The target is the CRISPR-associated endoribonuclease Cas2.

Target sequence: MGGTVDMMFLVTYDIPEPYDYLRAKLARLLKDYGLSRLQKSVFMGRMSRNMVENLAIEIQDLLEGIDADVRIFPLCRKCLEHAITVMEGREMEWMREQEAIIIA

Starting binder sequence: SPKERYRAIIADLEGKLKTMERRLAEAKGKGIDSKRAERYYAEFKKQFLNLKASGTATDDEVESINKLYRNFEKRIDAAFAAQ

The predicted pose of the binder on its target:
């Protein structure tokens, strides 16, 4: 899949203890790419193909030599429409914007 | 003109590509471990070749490629400094 269409991506990671400093750096990197935190170790956001490829390399570089696990999943619009938020009051911003039309 | 802007972008990026290749060759000739820089180079080359094939360059595409170059420089400079 080329970099011609922005997609929603989910990023999840498992970084071993005593690397709190790297967890902070990773979170900052993900936010710099426009991703928003969904859970403690889960971020989501839209990226072009070029952006996600750049991000993957930067994560690999940041975590060089560390026994960490980072995964990036593309999420299509149809899959997102069927997402279930189990706990009340935890809907993501993109879900609210998709379900509501802002009328000024 | 849009064609002149595109050609200037391609010429600039091609110069950066050649610079990266020269620095990697120098590192290898000196036995310097440049593996971290090589990852940025490989992705830069891939995105640059895609840009050339498409015949157009959006600002976002150019910024993405240039970010790879800046990260390459950071890592290759660090590799030489660790000598």

All structures and outcomes here are computed predictions, plausible but not confirmed by measurement.

The first step gives the binder lysine in place of Arg39, lysine in place of Glu43 and arginine in place of Lys46. Predicted binding is far weaker. In the starting binder's second helix, Arg39 forms a salt bridge with target Glu64, while Glu43 rests against target Glu53 and Ile57. The variant cannot be placed reliably, so its contacts offer no explanation. The starting sequence remains the working design.

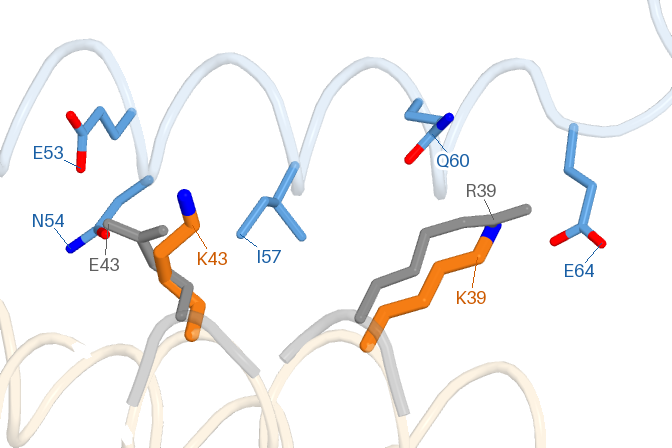
Lysine in place of binder Arg39 and Glu43 near target Glu53, Ile57 and Glu64, with old side chains gray, new ones orange and target residues blue. Throughout, dashed lines are the polar contacts of just the one model drawn; some don't hold up in repeat predictions, and the text doesn't count them.

With glutamine in place of Glu43, serine in place of Lys67 and phenylalanine in place of Leu68, the design is predicted to bind worse. Gln43 hydrogen bonds to target Glu53 and Asn54, and Phe68 extends its packing to target Ile57 and Glu58. Ser67, however, gives up the lysine's salt bridge to target Glu58 and hydrogen bond to target Tyr33. That loss on the third helix may outweigh the gains.

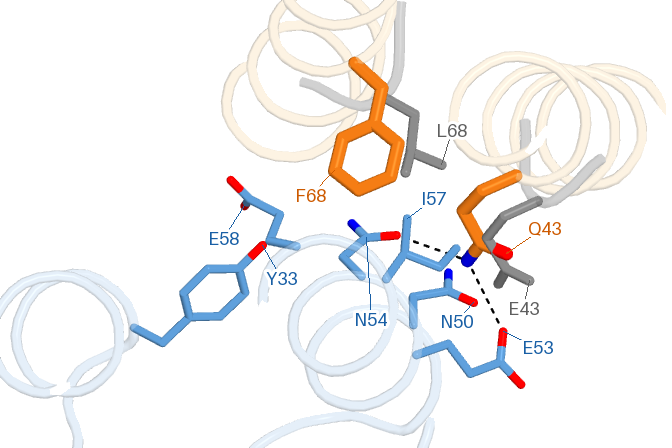
Glutamine in place of binder Glu43 and phenylalanine in place of Leu68, near target Glu53, Asn54 and Ile57.

Leucine in place of Glu43, asparagine in place of Ser64 and lysine in place of Arg75 leave predicted binding about the same. Leu43 removes a negative charge beside target Glu53 and still packs there. Asn64 preserves a backbone hydrogen bond with target Asn54, and Lys75 keeps the salt bridge to target Asp61. The mutations are not retained.

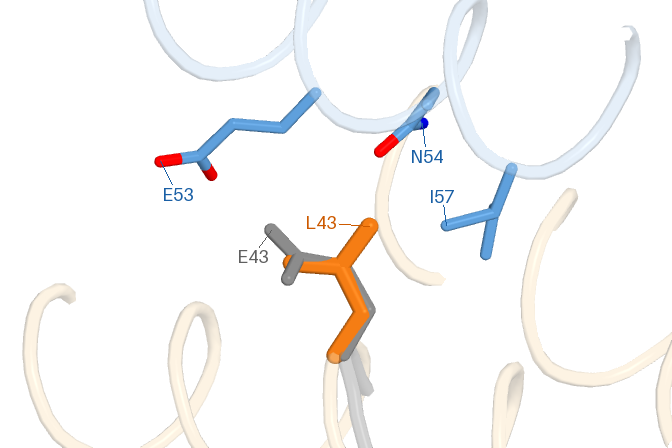
Leucine in place of binder Glu43, beside target Glu53, Asn54 and Ile57.

Next come tyrosine in place of Arg36, histidine in place of Gln47 and serine in place of binder Glu61, which are predicted to weaken binding greatly. Arg36 normally pairs with target Asp61, and Gln47 hydrogen bonds to target Asn54 and the backbone of target Asn50. No dependable complex emerges, but these residues seem likelier to matter than Glu61, which only grazes the target.

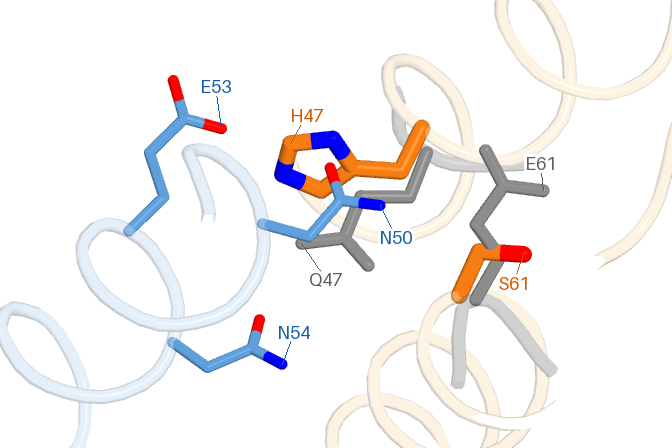
Histidine in place of binder Gln47 and serine in place of Glu61, near target Asn50 and Asn54.

Histidine in place of Arg39, arginine in place of Lys67 and lysine in place of Arg75 make predicted binding weaker. Arg67 and Lys75 maintain the salt bridges to target Glu58 and Asp61. The shorter His39 hardly reaches the target and loses the bridge to its Glu64. This is a plausible cause, although binder Arg36 picks up Glu64 while releasing the backbone of target Asp61.

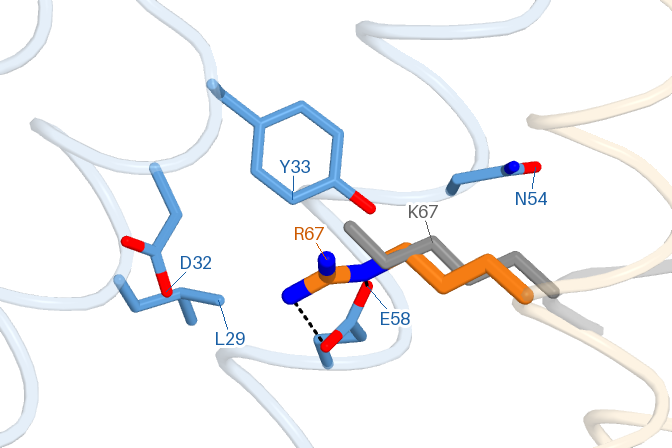
Arginine in place of binder Lys67, near target Tyr33 and Glu58.

A design with tyrosine in place of Lys46 and isoleucine in place of Lys67 is predicted to bind far worse. Lys46 only brushes target Glu53, whereas Lys67 makes polar bonds to target Tyr33 and Glu58 that isoleucine cannot supply. The new arrangement is uncertain, and either mutation could contribute.

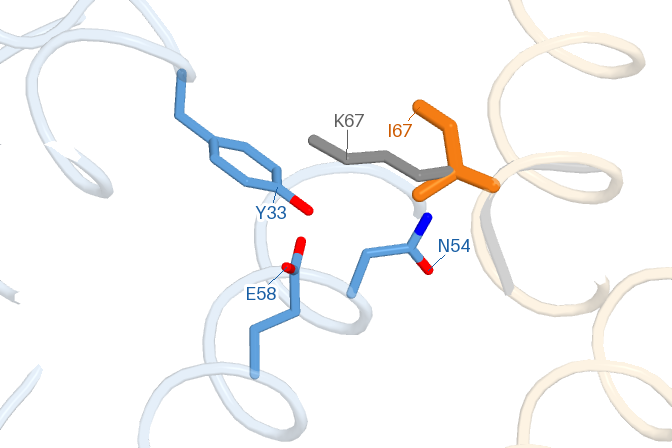
Isoleucine in place of binder Lys67, overlaid on the earlier design's pose near target Tyr33 and Glu58.

Phenylalanine in place of Arg39, leucine in place of Tyr40 and arginine in place of Leu68 are predicted to weaken binding sharply. Tyr40 lies against target Ile57 and hydrogen bonds to target Asp61. Leucine lacks its hydroxyl, and Phe39 has no charge to offer target Glu64. These losses may explain why the model finds no convincing fit.

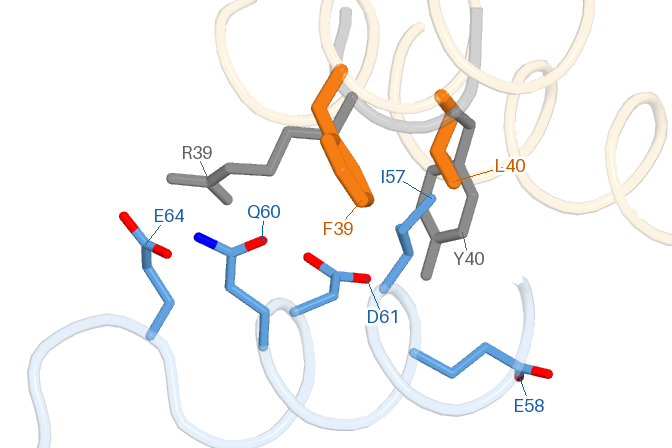
Phenylalanine in place of binder Arg39 and leucine in place of Tyr40, overlaid on the earlier pose near target Ile57, Asp61 and Glu64.

With lysine in place of Ala42 and glutamine in place of Glu43, the design is predicted to bind better. Position 42 has no lasting contact with the target before or after. Glutamine is about the size of glutamate but neutral, so it replaces a like-charge encounter with hydrogen bonds to target Glu53 and Asn54 while still touching target Ile57. That probably helps, though Lys42 may also suit this acidic surface from a distance. Both mutations enter the working design.

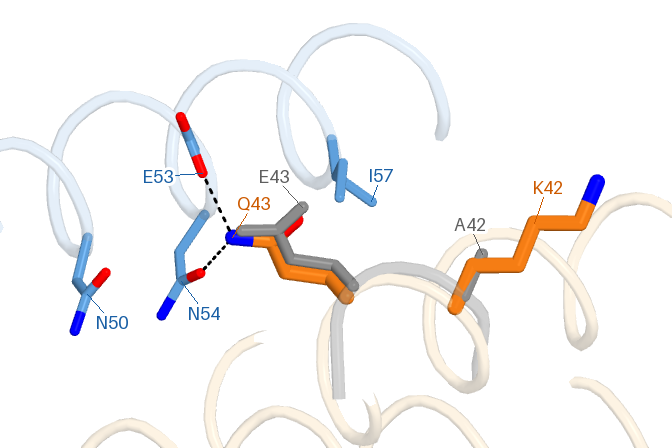
Lysine in place of binder Ala42 and glutamine in place of Glu43, with target Glu53, Asn54 and Ile57.

Isoleucine in place of Arg39 and histidine in place of Tyr40 give far weaker predicted binding. The variant has no well-defined position on the target. Isoleucine cannot pair with target Glu64, and the smaller histidine ring may not span target Ile57 and Asp61 as tyrosine does.

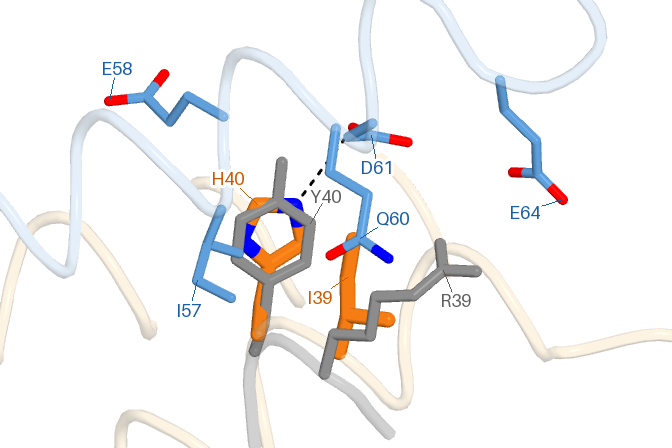
Isoleucine in place of binder Arg39 and histidine in place of Tyr40, near target Ile57, Asp61 and Glu64.

The next step puts tyrosine in place of Arg39 and glutamate in place of Asn71, and the result is predicted to bind much worse. Asn71 hydrogen bonds to target Glu58, so glutamate there would probably be repelled, while Tyr39 forfeits the salt bridge to target Glu64. The modelled complex is too uncertain to confirm either explanation.

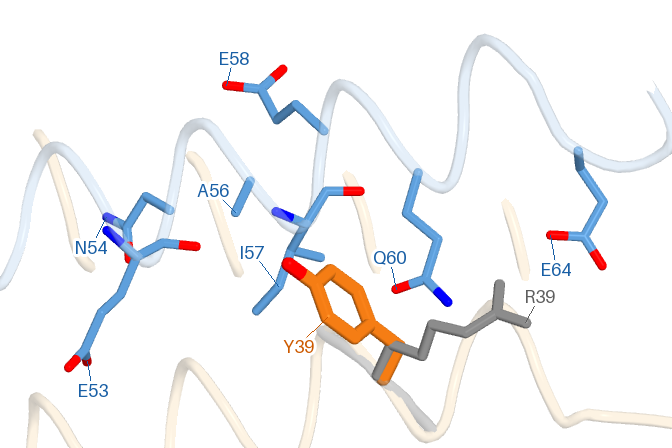
Tyrosine in place of binder Arg39, overlaid on the earlier pose near target Gln60 and Glu64.

Glutamate in place of Tyr40, leucine in place of Gln43 and glutamate in place of Gln47 are predicted to weaken binding severely. The outgoing residues hydrogen bond along the target from its Asn50 to its Asp61. No trustworthy structure results, but adding acids near target Glu53 and Asp61 plausibly compounds the disruption of those bonds.

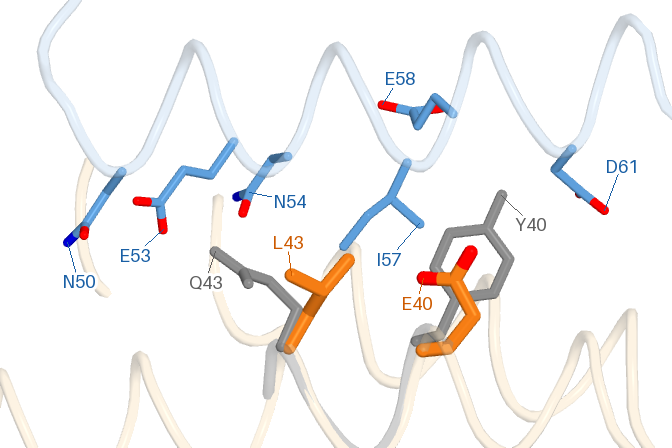
Glutamate in place of binder Tyr40 and leucine in place of Gln43, overlaid on the earlier pose near target Glu53, Ile57 and Asp61.

With valine in place of Gln43 and histidine in place of Leu68, predicted binding is far weaker. Valine cannot reproduce the glutamine's hydrogen bonds to target Glu53 and Asn54, and histidine may fit less well than leucine against target Asn54. Where this variant sits is unresolved.

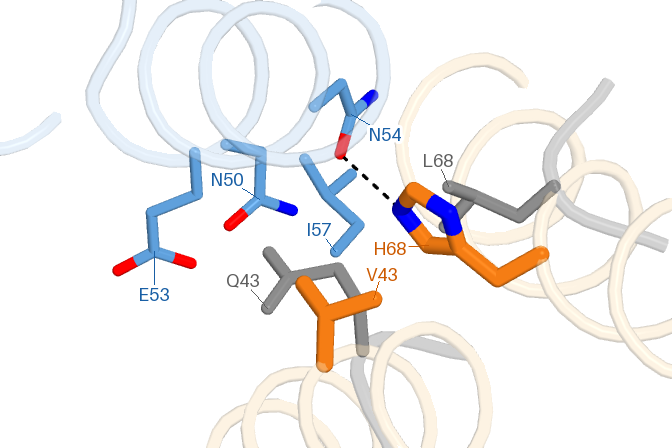
Valine in place of binder Gln43 and histidine in place of Leu68, near target Glu53, Asn54 and Ile57.

Methionine in place of Gln47 and leucine in place of Lys67 are predicted to weaken binding. Met47 still touches target Asn50 but loses the hydrogen bonds to it and to target Asn54. Leu67 trades the salt bridge to target Glu58 for a glancing contact. Nonpolar side chains appear to be poor substitutes opposite these polar partners.

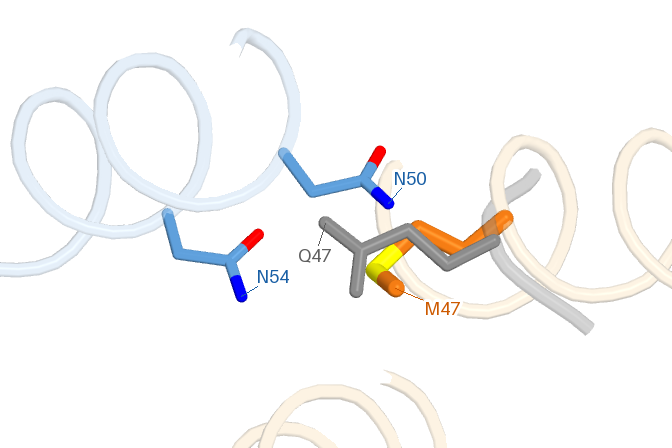
Methionine in place of binder Gln47, beside target Asn50 and Asn54.

Given histidine in place of both Arg36 and Asn71, the design is predicted to bind far worse. His71 retains a hydrogen bond to target Glu58. His36 hydrogen bonds to target Asp61, but the arginine's salt bridge and its hold on that residue's backbone disappear. Because histidine is mostly neutral, the result suggests that position 36 needs charge as well as hydrogen bonding.

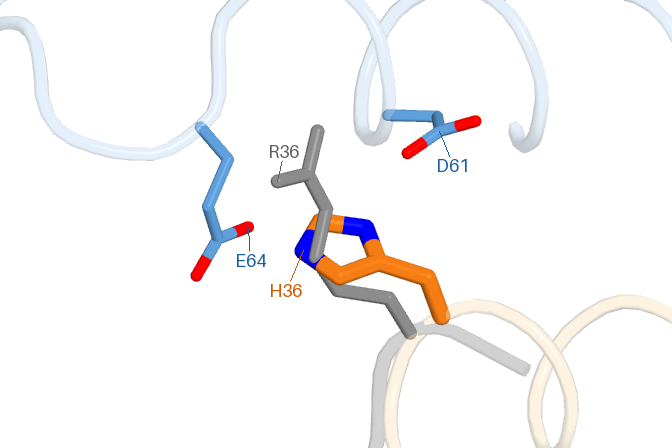
Histidine in place of binder Arg36, beside target Asp61 and Glu64.

Phenylalanine in place of Lys67 and isoleucine in place of Leu68 yield weaker predicted binding. Ile68 rests on target Asn54 as leucine does. Phe67 lies against target Glu58 without balancing its charge, and binder Asn71 loses its hydrogen bond to the same glutamate. Depriving that acid of polar partners is the likely cost.

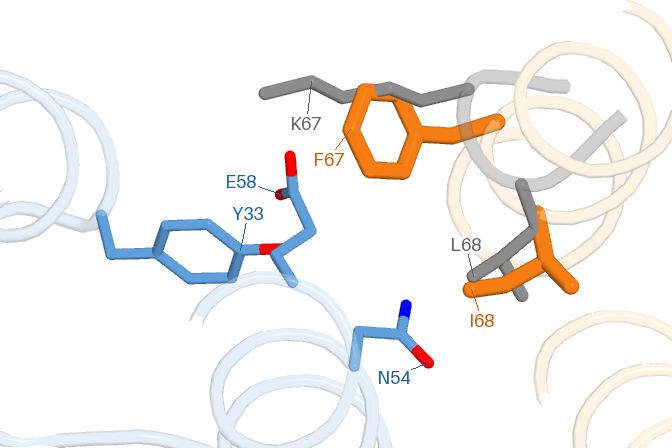
Phenylalanine in place of binder Lys67 and isoleucine in place of Leu68, near target Tyr33, Asn54 and Glu58.

Another step combines phenylalanine in place of Arg36, asparagine in place of Arg39 and glycine in place of Asn71. Predicted binding is much weaker. The mutations remove side chains that engage target Asp61, Glu64 and Glu58, respectively, which may be why no clear docking arrangement remains.

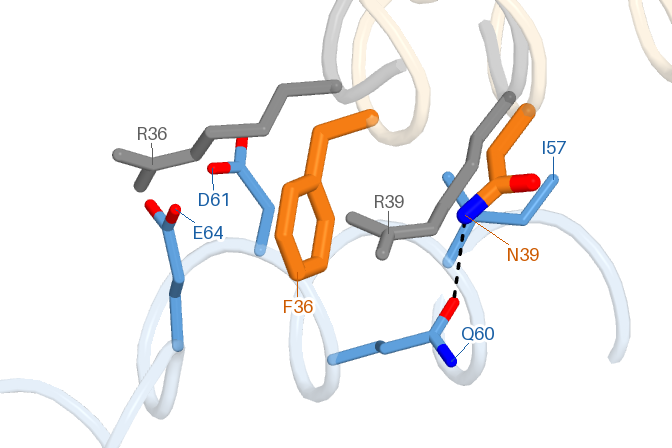
Phenylalanine in place of binder Arg36 and asparagine in place of Arg39, near target Gln60, Asp61 and Glu64.

Glutamate in place of binder Asn50, arginine in place of Lys67 and lysine in place of Asn71 are predicted to strengthen binding. The longer Glu50 turns a faint contact with the target's own Asn50 into a hydrogen bond. Arg67 keeps the salt bridge to target Glu58, Lys71 forms one where asparagine offers only a hydrogen bond, and both pack against that glutamate. Surrounding it with positive charge probably helps, although the individual contributions cannot be separated. All three mutations join the working design.

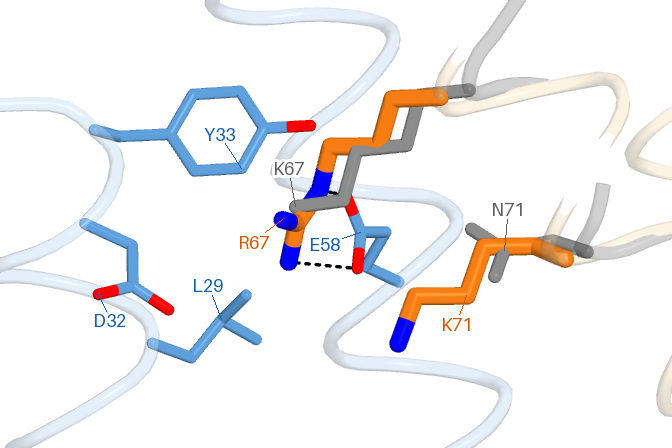
Arginine in place of binder Lys67 and lysine in place of Asn71, near target Asp32, Tyr33 and Glu58.

With aspartate in place of Arg36 and methionine in place of Gln47, the design is predicted to bind far worse. Asp36 replaces a salt bridge with a negative charge close to target Asp61 and Glu64, presumably turning attraction into repulsion. Met47 again lacks the hydrogen bonds to target Asn50 and Asn54. Neither mutation is kept.

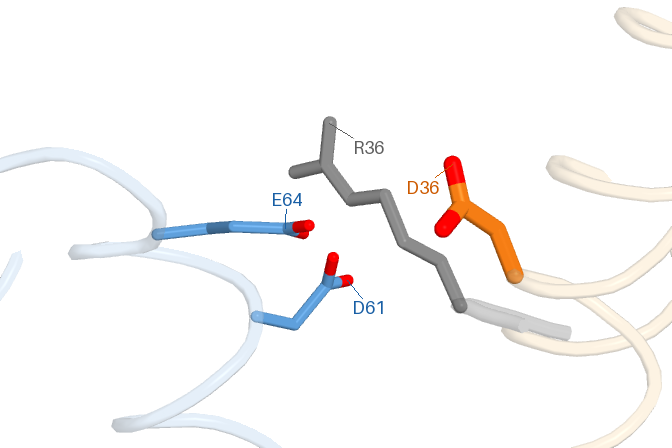
Aspartate in place of binder Arg36, beside target Asp61 and Glu64.

The best design overall carries Lys42, Gln43, Glu50, Arg67 and Lys71, and is predicted to bind far better than the starting binder.

Final binder sequence: SPKERYRAIIADLEGKLKTMERRLAEAKGKGIDSKRAERYYKQFKKQFLELKASGTATDDEVESINRLYRKFEKRIDAAFAAQ

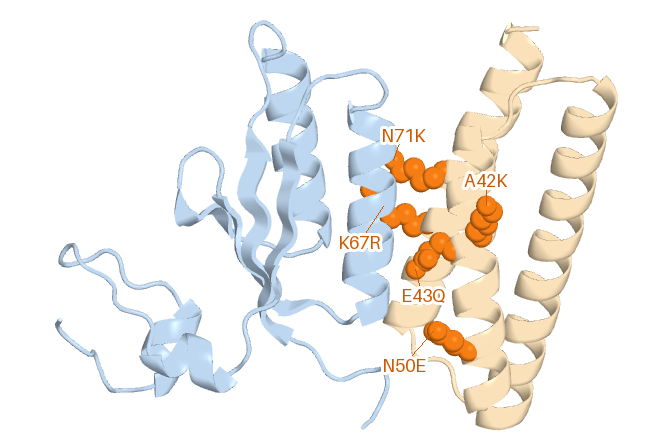
The whole final complex, with the target pale blue, the binder pale orange and side chains that differ from the start as orange spheres.

Against this acidic face of Cas2, the predictions favor long, positively charged side chains on the binder's second and third helices. Arg36 and Arg75 pair with target Asp61, Arg39 with target Glu64, Arg67 and Lys71 with target Glu58, and Lys46 with target Glu53. Lysine and arginine can each make the bridge at positions 67 and 75. Every variant replacing Arg36 or Arg39 fares worse, though always in company with other mutations.

Among these charges, the predictions favor residues that both pack and hydrogen bond: Tyr40 over target Ile57 and Asp61, Gln43 by target Glu53, Asn54 and Ile57, and Gln47 by target Asn50 and Asn54. Binder Ser64 and Leu68 add a hydrogen bond and packing, respectively, at target Asn54. An acid appears acceptable at binder position 50, where its partner is a neutral amide. The predictions argue against acids facing the target's carboxylates, against uncharged residues at binder positions 36, 39 and 67, and generally against trading a polar bond for nonpolar contact alone.